Minibinder edits against a bacterial immunity protein 35 domain

The target was a bacterial protein containing an immunity protein 35 domain, with this sequence: MSDCEKQLRDMCKQYAKEARAGDMRFYPLNYGDEEDHYEAYSIRYIIDGSGKYLGAKLMIAGGGPNVWVDTFEGEIQGFWGSDKCSFPIYDYEYIDDYWEEMYKCLS

The site comprised an exposed strand, its flanking loops and a nearby helix. The starting design was a 77-residue minibinder: SIELEGGNLSKEEISEKFKEVIKKALKKGRELLKEIPGIKMITVDITLEEDVEVKIEYELESKDSRQIITEIYDLDN

Co-folded model of the target and the binder:
Amino acid sequence: MSDCEKQLRDMCKQYAKEARAGDMRFYPLNYGDEEDHYEAYSIRYIIDGSGKYLGAKLMIAGGGPNVWVDTFEGEIQGFWGSDKCSFPIYDYEYIDDYWEEMYKCLS
Amino acid sequence: SIELEGGNLSKEEISEKFKEVIKKALKKGRELLKEIPGIKMITVDITLEEDVEVKIEYELESKDSRQIITEIYDLDN
């Protein structure tokens, strides 16, 4: 395993741990401490032909390795050049509920 | 555009700018769903880095083929 691939996997594992712990909360869900909130630098809504929300993918790290939270597949996904990895979240409904509510409010 | 403003904007101000961009992008997605028959799935991608970019991909399925069409929109700020 290359050093870059190991670094990507370690980074994504850490994000997956935070997501599983219920700590991956986005603006404006938690107005208390800004350091506890995540920002999405890119948002990808996934919608069926009838207009029904299926899920969202949120880019939480970019510029070098790209890391996405995928609420449709329920995983953290990492990309760095030709390297890629994924780690399941399991209890991702709190993330999906936030982005679904935003979809309903804005569509 | 949304840029290097994290330190001085309130959470509400950031949220409202973000919501406006998403609302415009989703409206475009709904227009495509109404105007183009046969869309099976549509992805509305909003990039908020240096310049706001909206990319919409949709999947059309015909009897013997499946097509993925990508359109890029420059939303007027």

All structures and binding effects here were computed, not measured in a laboratory. The binder's first strand paired with target residues Tyr41 to Gly49, while its first helix reached target Tyr103 and Leu106. Each mutant was made from, and compared with, the best design so far, called the template. Edited residues always belonged to the binder.

Isoleucine in place of Lys19, with valine in place of Thr47, seemed not to matter for predicted binding. Isoleucine lay against target Leu106 as lysine had, and valine, like threonine, only grazed target Tyr41 and Ser42. The template stayed.

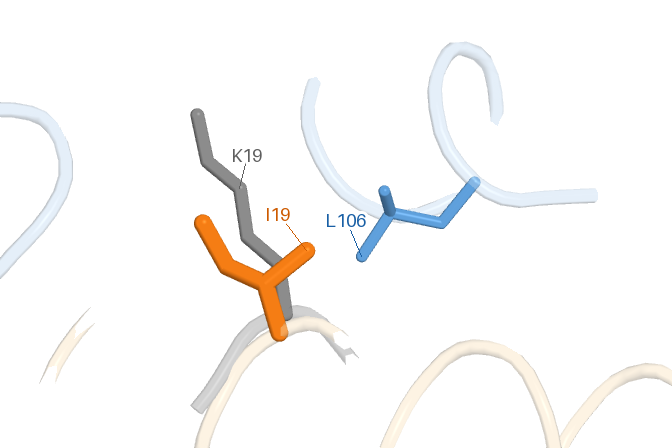
Isoleucine in place of Lys19 near target Leu106, with the old side chain gray, the new one orange and target residues blue. Here and below, any dashes link polar atoms that lie close in one sampled model; a bond that most other predictions lack is treated as absent in the text.

The model said that leucine in place of Lys11, alanine in place of Val44, serine in place of Asp45 and aspartate in place of Glu49 greatly weakened the interface. No reliable pose emerged. Binder Val44 had paired with the backbone of target Tyr45, and binder Asp45 had formed a salt bridge with target Arg44. Serine lacks that charge and alanine favors strands less than valine, so either might have contributed.

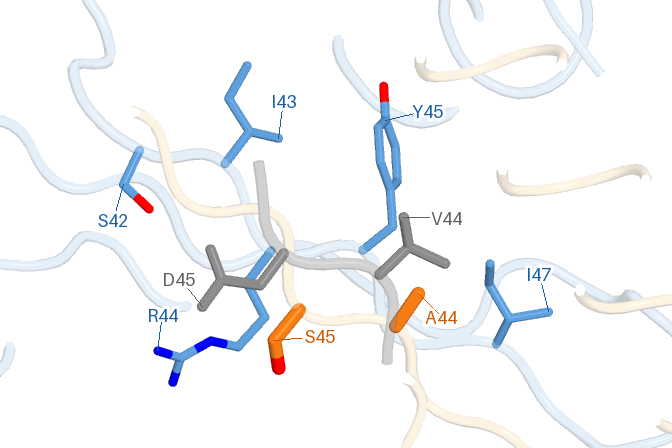
Serine in place of Asp45 and alanine in place of Val44, overlaid on the earlier pose beside target Ser42 to Tyr45.

The mutant with serine in place of Arg30 and aspartate in place of Ile46 lost much of its predicted affinity and could not be placed confidently. Arg30 had rested on target Ser107, and Ile46 had paired with the backbone of target Ile43. Aspartate, a poor strand former, probably suited this greasy stretch badly.

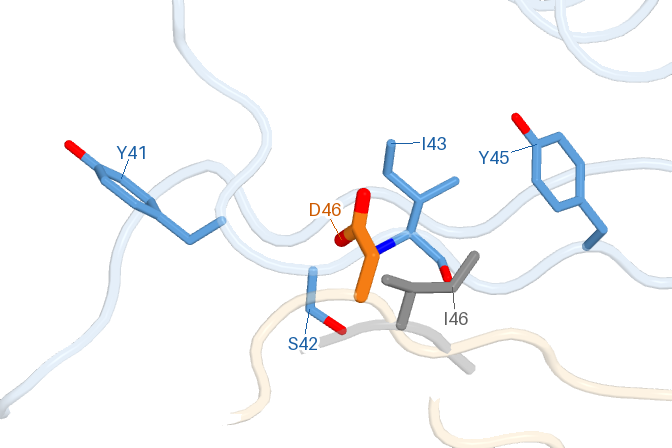
Aspartate in place of Ile46, beside target Ser42, Ile43 and Tyr45.

With glutamate in place of Lys40 and phenylalanine in place of both Asp45 and Ile46, the binder ranked far below the template in predicted binding. Backbone pairing survived, and binder Phe46 settled against target Ile43 and Tyr45. However, Phe45 could offer target Arg44 no salt bridge, and the binder's helix lost touch with target Tyr27, Tyr31 and Tyr45. Lost charge pairing and crowding were both plausible causes.

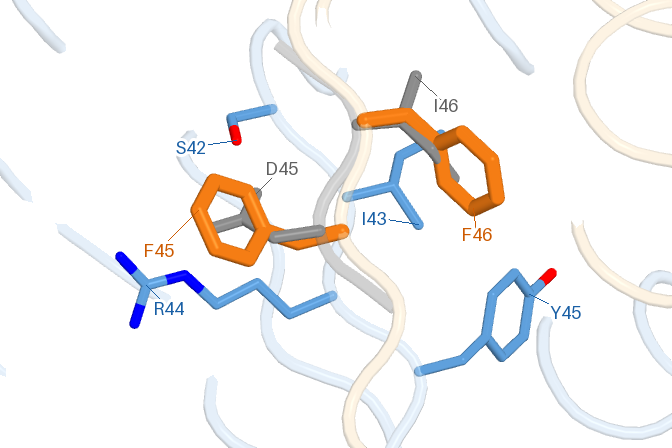
Phenylalanine in place of Asp45 and Ile46, beside target Ser42 to Tyr45.

Asparagine in place of Leu26, with valine in place of Asp45, seemed to hurt predicted binding badly. Leu26 had nestled among target Tyr45, Tyr103, Leu106 and Ser107, whereas polar asparagine only brushed Tyr103. Valine made no lasting contact and the pose shifted, suggesting that a hydrophobic anchor and a salt bridge had been lost together.

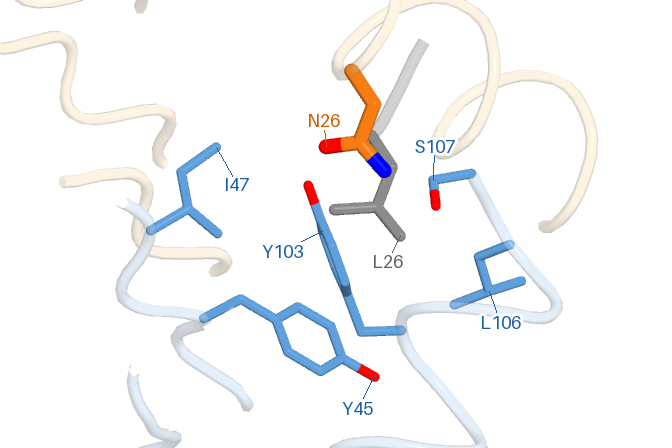
Asparagine in place of Leu26, near target Tyr45, Tyr103 and Leu106.

According to the model, glycine in place of Ser15 and aspartate in place of Ile46 weakened the interface severely, leaving no dependable pose. Ser15 had hardly touched target Pro28, but glycine can loosen a helix. A second collapse involving Asp46 added to the suspicion that charge was unwelcome there.

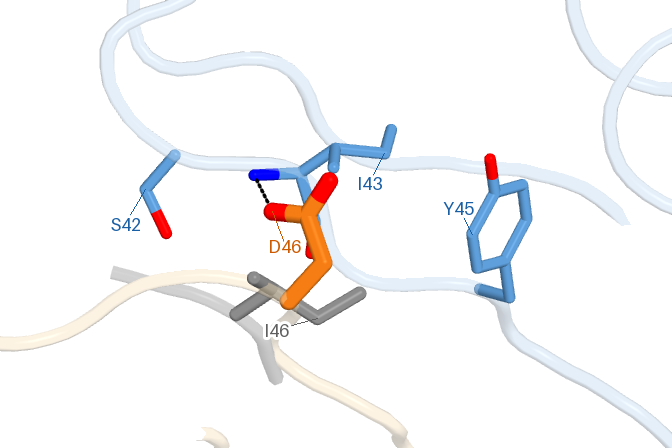
Aspartate in place of Ile46, with target Ser42, Ile43 and Tyr45.

The mutant with phenylalanine in place of Leu33, lysine in place of Ile42, glycine in place of Thr43 and methionine in place of Leu48 lost a great deal of predicted affinity. Its pose was uncertain. The original residues had leaned on target Gly49, Ile47, Arg44 and Ile43, respectively. A charge beside target Ile47 and a flexible glycine within the pairing strand were the likeliest culprits.

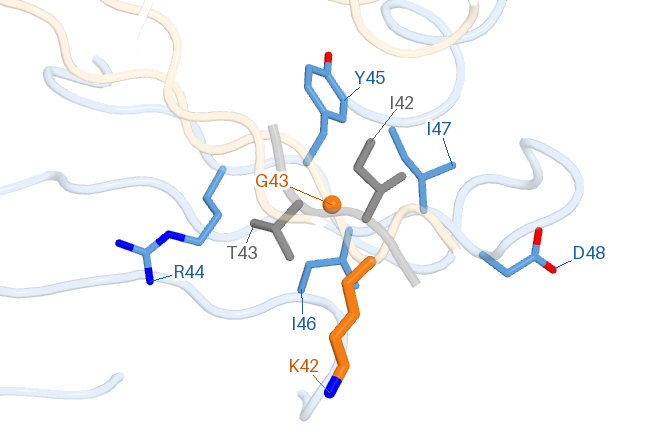
Lysine in place of Ile42 and glycine in place of Thr43, overlaid on the earlier pose along target Arg44 to Asp48.

With alanine in place of Ser15, leucine in place of Ile42 and tyrosine in place of Thr43, the binder ranked above the template in predicted binding. Alanine remained at the fringe, and leucine kept the backbone pairing and packing with target Ile47. Tyrosine covered target Ile46 as well as Arg44, so its broad ring might have supplied the gain. Binder Asp45 gave up its hydrogen bond to target Ser42 while binder Thr47 gained one, and binder Glu57 formed a salt bridge with target Arg44. This mutant became the template.

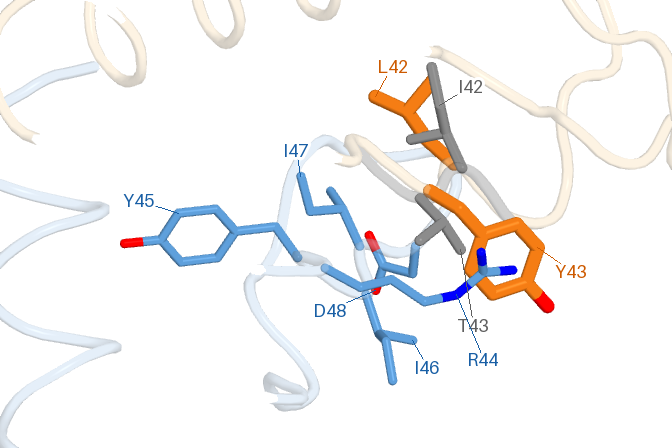
Leucine in place of Ile42 and tyrosine in place of Thr43, along target Arg44 to Asp48.

Leucine in place of Ile2, arginine in place of both Lys11 and Lys27, and valine in place of Ile39 seemed to help predicted binding. Arg11 formed a salt bridge with target Glu39, which lysine had only skimmed, perhaps thanks to arginine's longer reach. Leu2, Arg27 and Val39 came to rest on target Tyr41, Leu106 and Gly49, respectively, and the binder's helix picked up target Met102. No single edit could be credited, and all were carried forward.

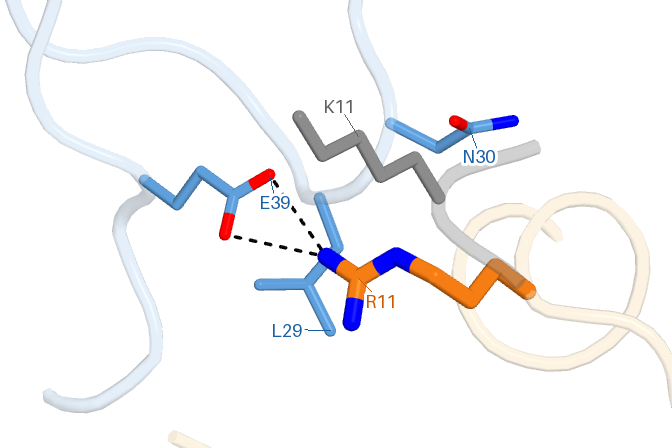
Arginine in place of Lys11 near target Leu29, Asn30 and Glu39, with the old binder overlaid on the new pose.

The model said that tryptophan in place of Ile22 and aspartate in place of Glu57 weakened the interface. Ile22 had touched target Met102, whereas tryptophan also reached target Ile43, Tyr45, Trp99 and Leu106 and hydrogen-bonded to Tyr45. Yet binder Lys19 and Lys23 left target Met102 and binder Arg27 left target Leu106, as though the ring had displaced the helix. The shorter aspartate also lost the salt bridge to target Arg44.

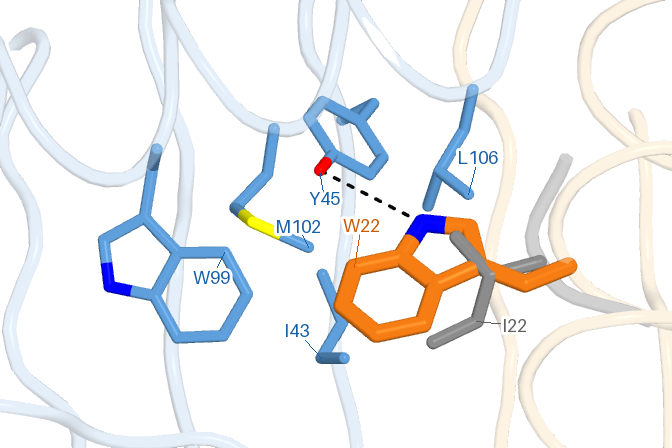
Tryptophan in place of Ile22, among target Ile43, Tyr45, Trp99, Met102 and Leu106.

The mutant with threonine in place of Lys19 and isoleucine in place of Met41 gained predicted affinity. The old residues had packed against target Met102 and Leu54, respectively, and the new ones made only glancing contacts. Binder Glu59 took over from Glu57 in pairing with target Arg44. These contacts did not explain the gain. This mutant became the template.

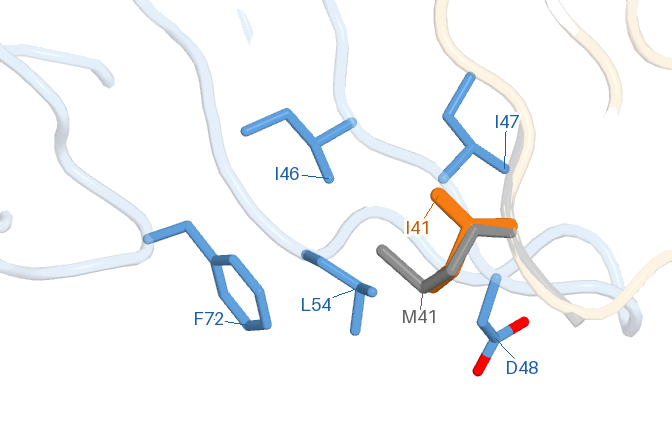
Isoleucine in place of Met41, near target Ile46, Ile47, Asp48 and Leu54.

With glycine in place of Glu16, leucine in place of Arg30 and tyrosine in place of Ile46, the binder ranked far below the template in predicted binding and had no trustworthy pose. Glu16 had made no stable contact, but Arg30 had lain on target Tyr103 and Leu106 and hydrogen-bonded to the backbone of target Ser107, a bond leucine's side chain cannot make. Tyrosine might also have been too bulky where Ile46 had met target Tyr45.

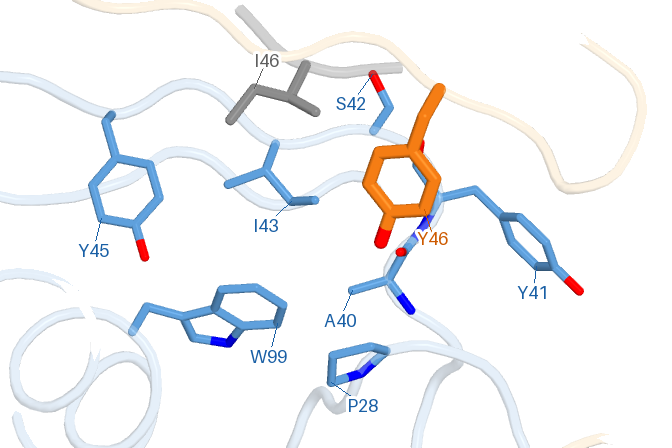
Tyrosine in place of Ile46, overlaid on the earlier pose near target Ile43, Tyr45 and Trp99.

Leucine in place of Ala15, with glutamine in place of Tyr43, seemed to hurt predicted binding considerably. Leucine touched target Tyr31 where alanine had touched target Leu29, and glutamine kept target Arg44 but lost target Ile46. Binder Arg11's hydrogen bond to target Tyr41 and binder Glu59's salt bridge also disappeared. Added bulk on the helix or the missing ring could have been responsible.

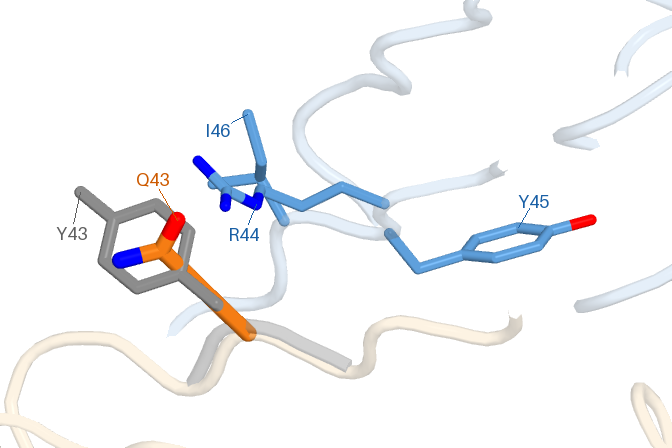
Glutamine in place of Tyr43, beside target Arg44 to Ile46.

In the model, tyrosine in place of Glu12, leucine in place of Arg27, aspartate in place of Tyr43 and tyrosine in place of Ile46 weakened the interface sharply, and no convincing pose remained. Glu12 had lacked a steady partner, but Arg27 had touched target Leu106. The strand edits removed the ring covering target Arg44 and Ile46 and again put bulk near target Tyr45, probably spoiling the fit.

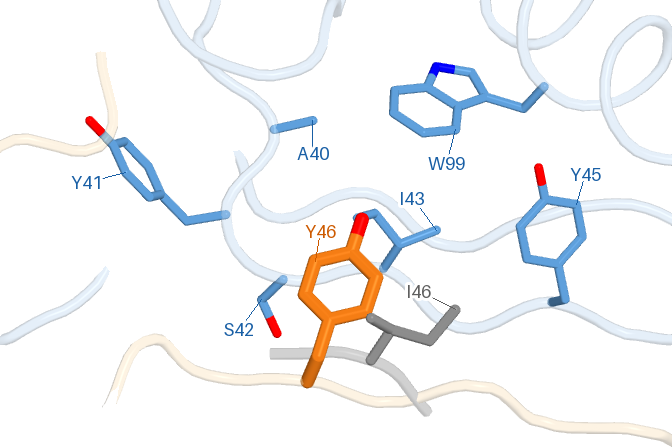
Tyrosine in place of Ile46, overlaid on the earlier pose beside target Tyr41 to Tyr45.

The mutant with leucine in place of Phe18, tryptophan in place of Arg27, glutamine in place of Lys40 and isoleucine in place of Tyr43 lost predicted affinity. Glutamine preserved the backbone bond to target Gly49. However, Leu18 no longer reached target Ile43, Trp27 missed target Leu106, and binder Ile43 did not extend to target Ile46. Hydrophobicity alone apparently could not replace reach and shape.

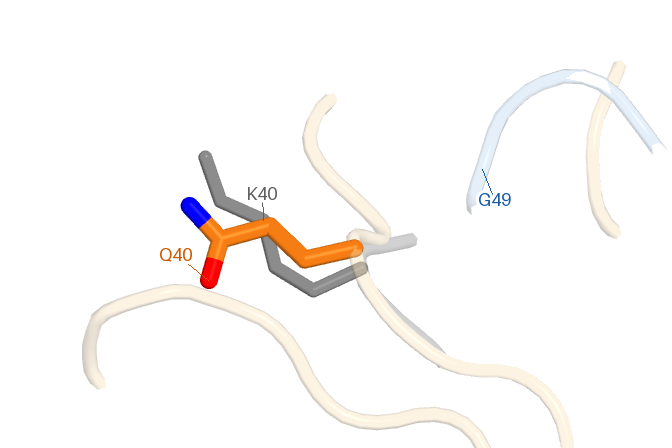
Glutamine in place of Lys40, beside target Gly49.

With lysine in place of Arg30, asparagine in place of Thr47 and proline in place of Glu50, the binder ranked far below the template in predicted binding. Asparagine kept the hydrogen bond to target Ser42. Lysine bonded to target Ser107 but lacked arginine's packing on target Tyr103 and Leu106, and binder Leu26 also left Leu106. Position 50 had no steady contact either way, although proline could have distorted the strand.

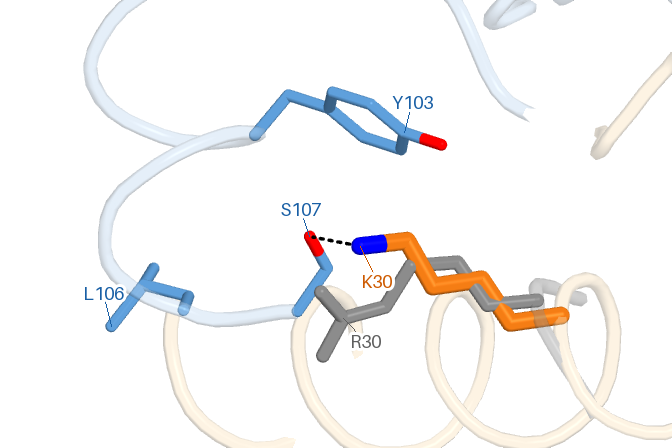
Lysine in place of Arg30, near target Tyr103, Leu106 and Ser107.

The best design was the mutant that introduced Thr19 and Ile41, also carrying Leu2, Arg11, Ala15, Arg27, Val39, Leu42 and Tyr43. It had a confidently modelled interface and far better predicted binding than the start. Its sequence was: SLELEGGNLSREEIAEKFTEVIKKALRKGRELLKEIPGVKILYVDITLEEDVEVKIEYELESKDSRQIITEIYDLDN

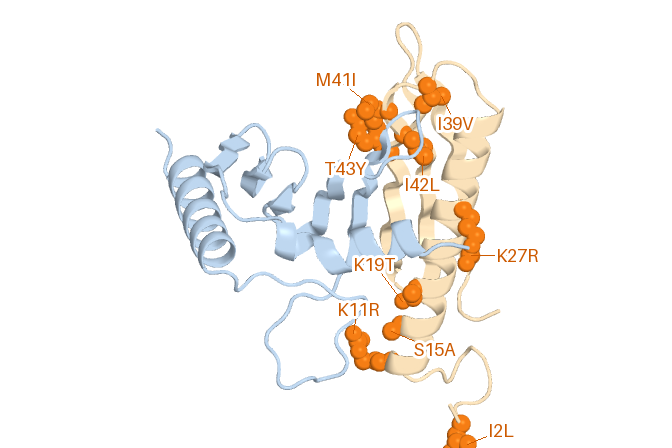
The final complex, with the target pale blue, the binder pale orange and side chains that differ from the start as orange spheres.

The predictions favored a binder strand pairing with target Tyr41 to Gly49 through positions 40, 42, 44, 46 and 48, with aliphatic side chains at the latter four. They favored tyrosine at binder position 43, over target Arg44 and Ile46, and acids such as binder Asp45 and Glu59 around target Arg44. On the binder's helix, they favored Phe18, Ile22 and Leu26 against the hydrophobic patch of target Ile43, Tyr45, Met102, Tyr103 and Leu106, a small residue at 15, and arginines at 11, 27 and 30 to reach target Glu39, Leu106 and Ser107.

Because edits always came in groups, these preferences remained inferences. The predictions argued against charged or aromatic residues at binder position 46, losing the acid at 45, a polar residue at 26, and glycine or proline within the contacting helix and strand.